User: What is the target, and where is its site?

Advisor: It is a MarR family transcriptional regulator from Actinomycetes, possibly a single domain. The site spans helices and their connecting loops, mixing hydrophobic and charged residues. Every structure and effect here is predicted, and none is measured.

User: The target sequence is: MNAHDDGAPRQPFDALAILRDAGHPVDMLTERQRQVFAGLTRPEVELLNSIKSRLDAAADEVEGHDLKLV

The starting antibody Fv is: VH: QVQLVQSGAEVKKPGASVKVSCKASGYNIIDHAMNWMRQAPGQGLEWMGWIYELLGHTTYADKFQGRVTFTLDTSISTAYMELSRLRSDDTAVYYCARPEKSNSPYLAYWGQGTLVTVSS VL: DVVMTQSPLSLPVTLGQPASISCRSSQSVLNDRGYYFLHWYLQKPGQSPQLLIYLASNRASGVPDRFSGSGSGTDFTLKISRVEAEDVGVYYCMQTIQWPFTFGQGTKLEIK

A model of the two together, with the target as the first chain:
């Protein structure tokens, strides 16, 4: 983690953008619901995204999917 | 491939409940929102709501609030829609559908439909 | 609720001729990132709806290029450049900008 920090300023934390980029359907939520998720902390968002990533990978393995490269 | 296969047609009396199943294959059902729609004979499509378990969200259109319940059974990869206190105007084909991608705001995969007939 | 109004509701067309279907929403379907949450479906006789166009103008996978979508704000159009026999069915527009998500009344396309 520290070896990847090049000293660049961190962007403001945008929970909805991070959730959206991970594949959560935030654009289909109501405004009130989006406000709840906009208030999530970084650890909470990282946990949700980690769970989604693991579920995505498990489905790919079961169904004979493409190799995912990051 | 993603497939959604629904339970067979049902005939119910007014006041009863019906539980329609939607068995998913090709993906993990908690990873994508499951939407439910219905279509009365000769009529258009009506959205009933959706469930996205991963964010803990279930939403019912106001018209169905209090009468419909969406659930998932992840062990058999199946979504359920239960509609209670049935009336004759609940006669319709009921559809499950999910988005193309988990964050897509449009439905790409549809079940074949389940006819529910409510008659005295 | 966002009311989706389609015209015409019945559209008889000669094979090989163009067809055009209008969809008007009672309020804007534009989101805060510049996307129109307006989609088109075809329900062929006896079948489930199938996605044709998403986000106003994008063809879904496997949809022939004779289908195109356009529009902005509250006014949207689905066009078929040359109608084929397999295009028979009921066309629906759908908005997903606001709950409840709503469909237009449908446009029944028939070959005359």
């Amino acid at each position: 983690m520290n070896a990847h920090d090049d000293g660049a300023p961190r962007q403001p934390f945008d929970a909805l953008a991070i959730l959206r980029d991970a594949g959560h359907p935030v654009d289909m939520l109501t405004e009130r619901q989006r406000q709840v998720f906009a208030g999530l902390t970084r650890p909470e968002v990282e946990l949700l995204n980690s769970i989604k990533s693991r579920l995505d990978a498990a489905a790919d393995e079961v169904e004979g999917h493409d190799l995912k490269l990051v | 491939q993603v497939q959604l296969v629904q339970s067979g047609a049902e005939v119910k009396k007014p006041g009863a409940s019906v539980k329609v199943s939607c068995k998913a294959s090709g993906y993990n059902i908690i990873d994508h929102a499951m939407n439910w729609m219905r279509q009365a004979p000769g009529q258009g499509l009506e959205w009933m709501g959706w469930i996205y378990e991963l964010l803990g969200h279930t939403t019912y259109a106001d018209k169905f609030q209090g009468r419909v319940t969406f659930t998932l059974d992840t062990s058999i990869s199946t979504a359920y829609m239960e509609l209670s206190r049935l009336r004759s105007d609940d006669t319709a084909v009921y559809y499950c559908a999910r988005p193309e991608k988990s964050n897509s705001p449009y439905l790409a995969y549809w079940g074949q439909g389940t006819l529910v007939t409510v008659s005295s | 609720d966002v009311v989706m109004t389609q015209s015409p509701l019945s559209l008889p067309v000669t094979l090989g001729q163009p067809a055009s279907i209008s969809c008007r929403s009672s309020q804007s379907v534009l989101n805060d990132r510049g996307y129109y949450f307006l989609h088109w479906y075809l329900q062929k006789p006896g079948q489930s709806p199938q996605l044709l166009i998403y986000l106003a103008s994008n063809r879904a996978s496997g949809v022939p290029d004779r289908f195109s979508g356009s529009g902005s704000g509250t006014d949207f159009t689905l066009k078929i450049s040359r109608v084929e026999a397999e295009d028979v069915g009921v066309y629906y527009c759908m908005q997903t900008i606001q709950w409840p998500f709503t469909f237009g009344q449908g446009t029944k396309l028939e070959i005359k």

Numbering is sequential along each chain. Heavy His57 touches target Leu29 and hydrogen-bonds to Gln33, while heavy Ser102 hydrogen-bonds to target Lys52 and the Gly23 backbone. True or false: heavy p.His57Asp with p.Ser102Ile would favor binding.

Advisor: False; the pair is predicted to disfavor binding. No reliable pose emerges. Isoleucine lacks serine's hydroxyl, which may matter, but either mutation could be responsible.

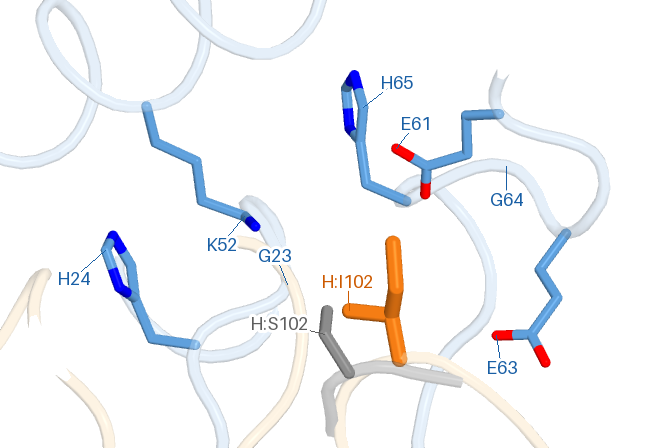
Heavy p.Ser102Ile near target Gly23 and Lys52, with the old side chain gray, the new orange and target residues blue. Throughout, dashed lines are the polar contacts of just the one model drawn; the text goes by what most predictions agree on, which may be fewer bonds.

User: Heavy Pro105 grazes target Met28, and light Phe37 rests against target Asp27. How do heavy p.Pro105Ala and light p.Phe37Tyr together affect the bound state?

Advisor: It is predicted to be destabilised, and the new contacts are uncertain. Alanine might loosen the loop, or tyrosine's hydroxyl might fit poorly.

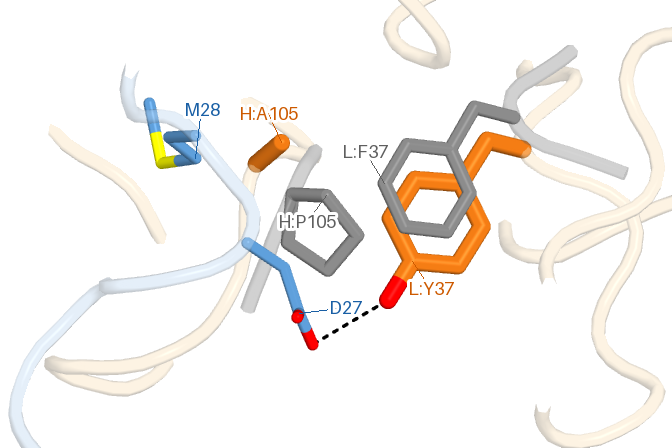
Light p.Phe37Tyr and heavy p.Pro105Ala beside target Asp27 and Met28.

User: Could heavy p.Ser102Phe alone, replacing the serine bonded to target Gly23 and Lys52, boost binding?

Advisor: No, it is expected to reduce binding. The mutant cannot be placed reliably, plausibly because phenylalanine adds bulk and cannot donate a side-chain hydrogen bond.

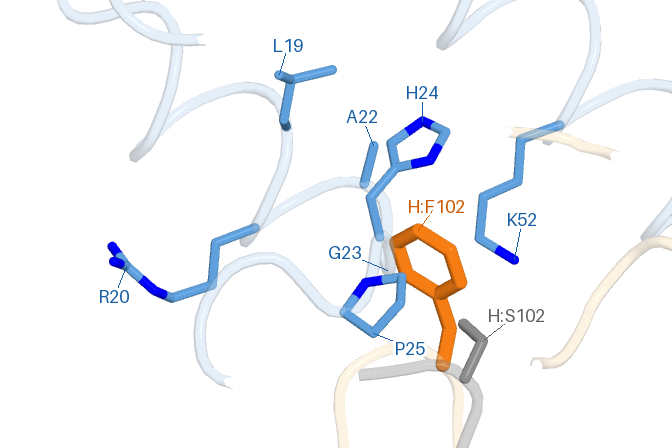
Heavy p.Ser102Phe, laid onto the earlier pose, near target Gly23 and Lys52.

User: Heavy Tyr27 only brushes target Ala59. Should I expect heavy p.Tyr27Trp to boost binding?

Advisor: No, expect essentially no change. Tryptophan just reaches target Glu63, suggesting that either ring is peripheral. The starting design remains the template, the best so far on which each mutant is built.

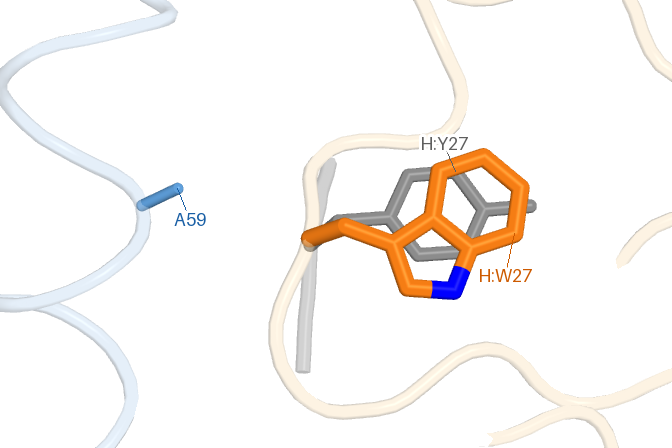
Heavy p.Tyr27Trp beside target Ala59.

User: Heavy Trp50 lies against target Pro25, Met28 and Leu29. Where does heavy p.Trp50Ile, with p.Ser102Lys at the hydrogen-bonding serine, stand relative to the template?

Advisor: Behind it in predicted binding, with no dependable pose. Isoleucine offers less surface, and lysine may repel target Lys52, but their effects cannot be separated.

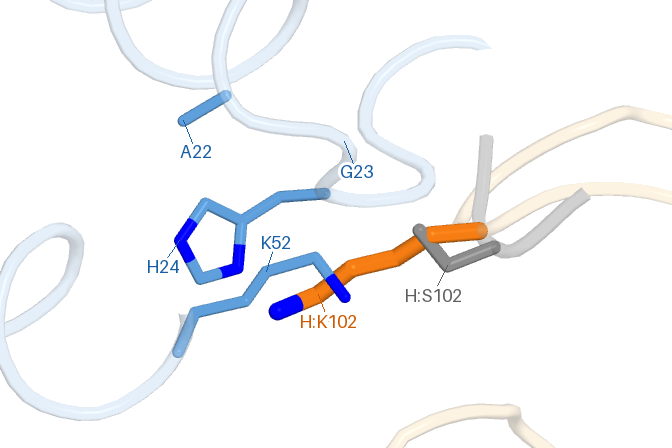
Heavy p.Ser102Lys, laid onto the earlier pose, near target Gly23 and Lys52.

User: Any binding benefit from heavy p.Pro105Phe, given proline's marginal contact with target Met28?

Advisor: None; it is a predicted liability. No trustworthy contacts explain this, though proline may help shape the loop carrying heavy Ser102.

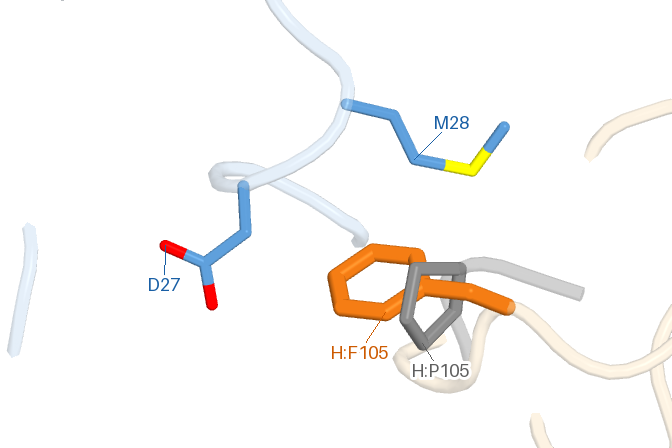
Heavy p.Pro105Phe near target Asp27 and Met28.

User: Light Trp99 touches target Met28, Leu29, Thr30 and Gln33, and hydrogen-bonds to the Met28 backbone. True or false: light p.Trp99Pro would favor binding.

Advisor: True, as predicted, and this mutant becomes the template. Proline still touches target Met28, Leu29 and Thr30, without the hydrogen bond. Heavy Tyr52 gains packing against target His24, while heavy His57 loses its bond to target Gln33. A compact, rigid residue may let the loops seat better.

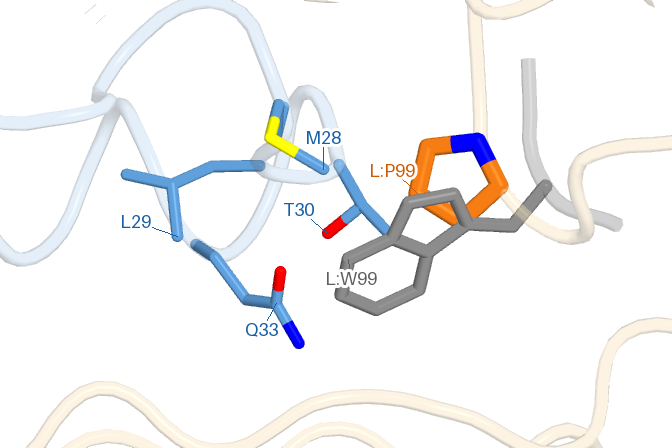
Light p.Trp99Pro beside target Met28, Leu29, Thr30 and Gln33.

User: How would you characterise the impact of heavy p.Trp50Phe, where tryptophan covers target Pro25, Met28 and Leu29?

Advisor: The modelled bound state is about as stable, so the template stays. Phenylalanine touches only target Met28, suggesting that the larger ring's reach is dispensable.

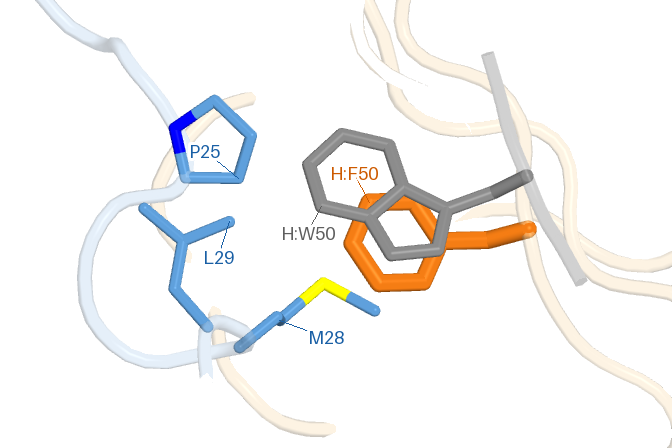
Heavy p.Trp50Phe near target Pro25, Met28 and Leu29.

User: Heavy Tyr52 contacts target His24 and Pro25, hydrogen-bonding to the histidine. Could heavy p.Tyr52Phe boost binding alongside p.Ser102Ala, at the serine bridging target Gly23 and Lys52?

Advisor: No, predicted binding falls sharply, and the pose is unresolved. Each mutation removes a hydroxyl without adding bulk, so at least one of those groups probably matters.

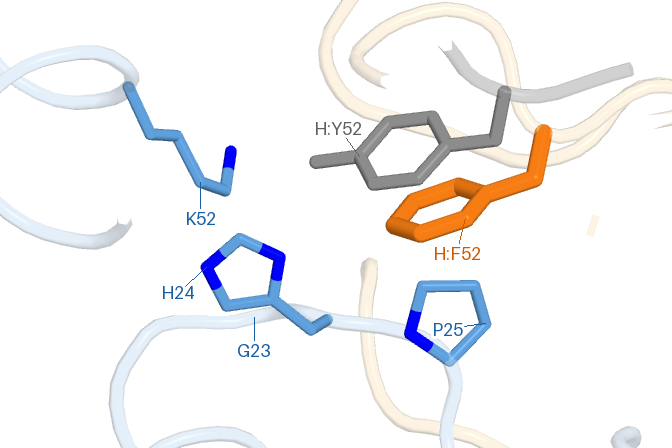
Heavy p.Tyr52Phe near target His24 and Pro25.

User: Should I expect a boost from heavy p.Tyr52Arg alone, replacing that ring against target His24 and Pro25?

Advisor: No, expect a steep decline. No convincing pose emerges. Flexible, charged arginine probably cannot reproduce tyrosine's flat packing and precisely placed hydroxyl.

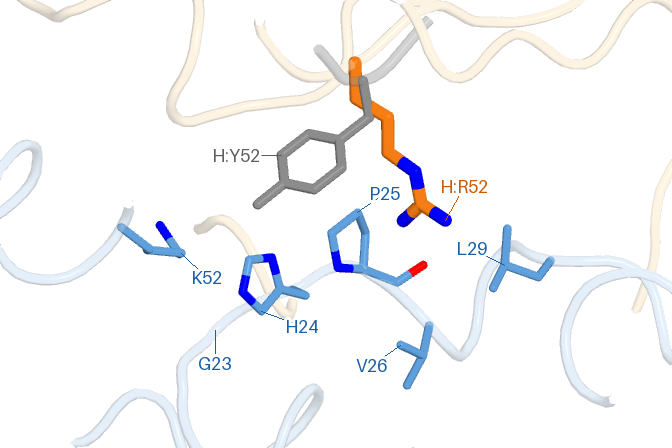
Heavy p.Tyr52Arg, laid onto the earlier pose, near target His24 and Pro25.

User: Heavy Asn103 hydrogen-bonds to the target Arg20 backbone and pairs backbone to backbone with target Gly23. Where does heavy p.Asn103Pro stand?

Advisor: Behind the template in predicted binding. Proline touches both residues, and heavy Ala33 gains contact with target Met28, but both hydrogen bonds disappear. Proline's lack of a backbone NH and a polar side chain likely explains the cost.

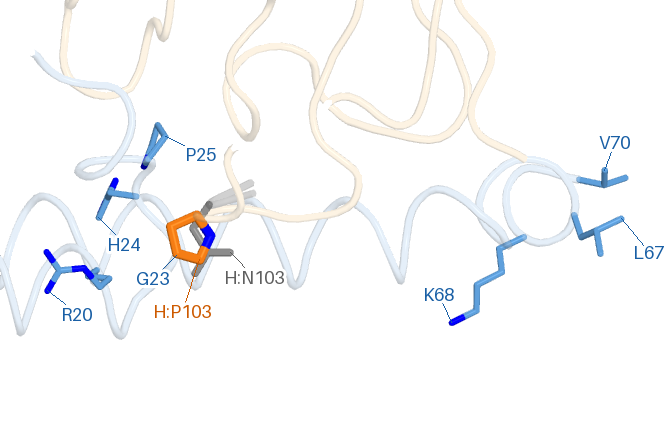
Heavy p.Asn103Pro beside target Arg20 and Gly23.

User: Any binding benefit from heavy p.Ser102Trp, at the link to target Gly23 and Lys52?

Advisor: None; it is a large predicted liability. Its placement is uncertain, but every mutant replacing this serine fares worse, consistent with a tight, polar site.

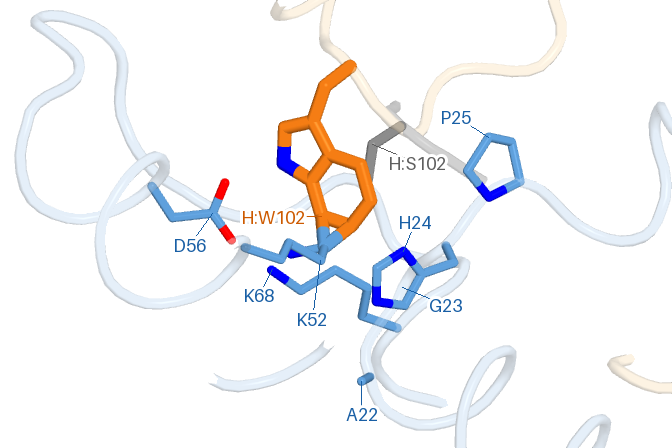
Heavy p.Ser102Trp near target Gly23, His24 and Lys52.

User: Heavy Leu55 touches target His24, Phe37 and Leu48, and heavy His57 touches target Leu29 and Gln33. True or false: heavy p.Leu55Phe with p.His57Leu would favor binding.

Advisor: True, by prediction, and both enter the template. Heavy Phe55 keeps leucine's partners and adds target Leu19, Val26 and Leu29, while heavy Leu57 meets target Gln33 and Phe37. The pose shifts: heavy Trp50 leaves target Pro25 and Met28, and heavy Leu54 leaves target His24. Fuller coverage of the hydrophobic patch likely outweighs those losses, though neither mutation earns the credit alone.

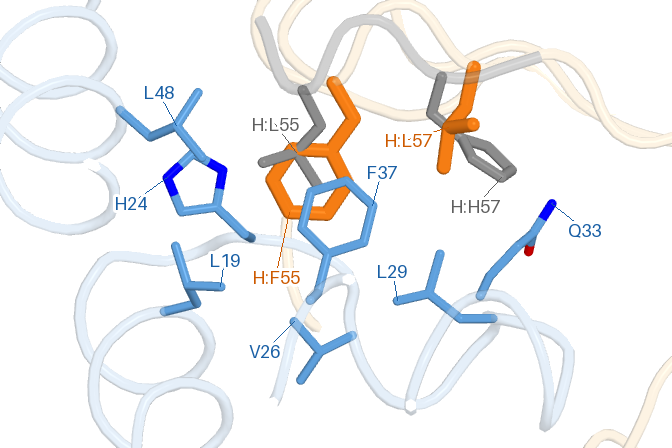
Heavy p.Leu55Phe and p.His57Leu among target Leu19, Val26, Gln33, Phe37 and Leu48.

User: Light Arg33 forms a salt bridge with target Asp27 but lies against positively charged target Arg20. How does light p.Arg33Leu affect the bound state?

Advisor: Its predicted stability is roughly unaltered, so the template keeps arginine. Leucine still touches target Arg20, and losing both attraction and repulsion may even out. Heavy Trp50 regains target Met28, while heavy Phe55 loses target Leu19.

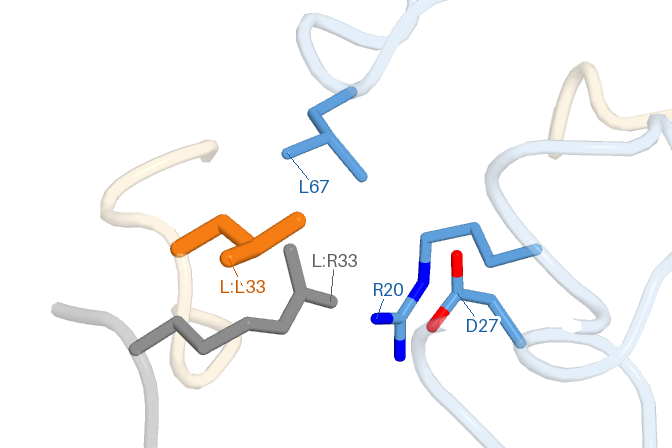
Light p.Arg33Leu near target Arg20 and Asp27.

User: Heavy Asp31 hydrogen-bonds through its backbone to target Lys52 and sits near target Asp56. Could heavy p.Asp31Thr boost binding?

Advisor: Yes, a boost is predicted, and the mutation joins the template. Threonine loses the hydrogen bond but rests against target Leu55. Heavy Trp50 recovers target Met28, and heavy Leu54 recovers target His24. Relieving repulsion between the aspartates plausibly helps.

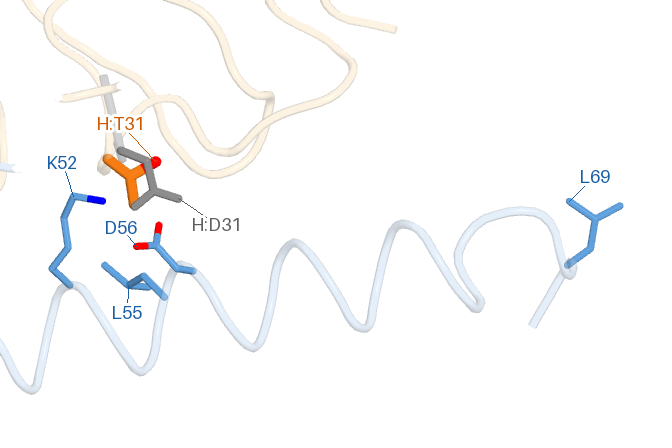
Heavy p.Asp31Thr beside target Lys52, Leu55 and Asp56.

User: Which design is best overall?

Advisor: The one combining light p.Trp99Pro with heavy p.Leu55Phe, p.His57Leu and p.Asp31Thr. It is predicted to bind far better than the start, with a confidently modelled interface.

Its sequence is: VH: QVQLVQSGAEVKKPGASVKVSCKASGYNIITHAMNWMRQAPGQGLEWMGWIYELFGLTTYADKFQGRVTFTLDTSISTAYMELSRLRSDDTAVYYCARPEKSNSPYLAYWGQGTLVTVSS VL: DVVMTQSPLSLPVTLGQPASISCRSSQSVLNDRGYYFLHWYLQKPGQSPQLLIYLASNRASGVPDRFSGSGSGTDFTLKISRVEAEDVGVYYCMQTIQPPFTFGQGTKLEIK

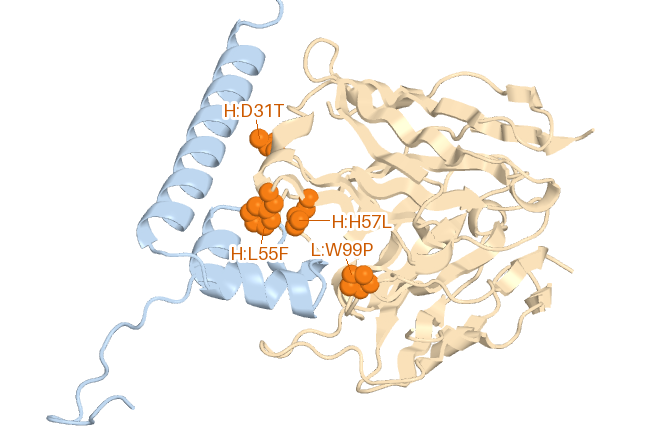
The final complex, with the target pale blue, the binder pale orange and side chains differing from the start as orange spheres.

User: What does this target want from a binder?

Advisor: The predictions favor hydrophobic packing beside precise hydrogen bonds. Aromatic heavy Phe55 and aliphatic heavy Leu57 together cover the patch around target Phe37. Uncharged heavy Thr31 joins heavy Ile30 and Leu54 against target Leu55, and compact light Pro99 suits target Leu29 and Thr30.

For the target's Arg20 to Pro25 stretch, they favor a hydroxyl-bearing ring at heavy Tyr52 and small polar residues at heavy Ser102 and Asn103. Heavy positions 27 and 50 each tolerate another aromatic residue, and light position 33 tolerates leucine.

They disfavor bulk at heavy 102, arginine at heavy 52, proline at heavy 103, phenylalanine at heavy 105 and, probably, negative charge facing target Asp56.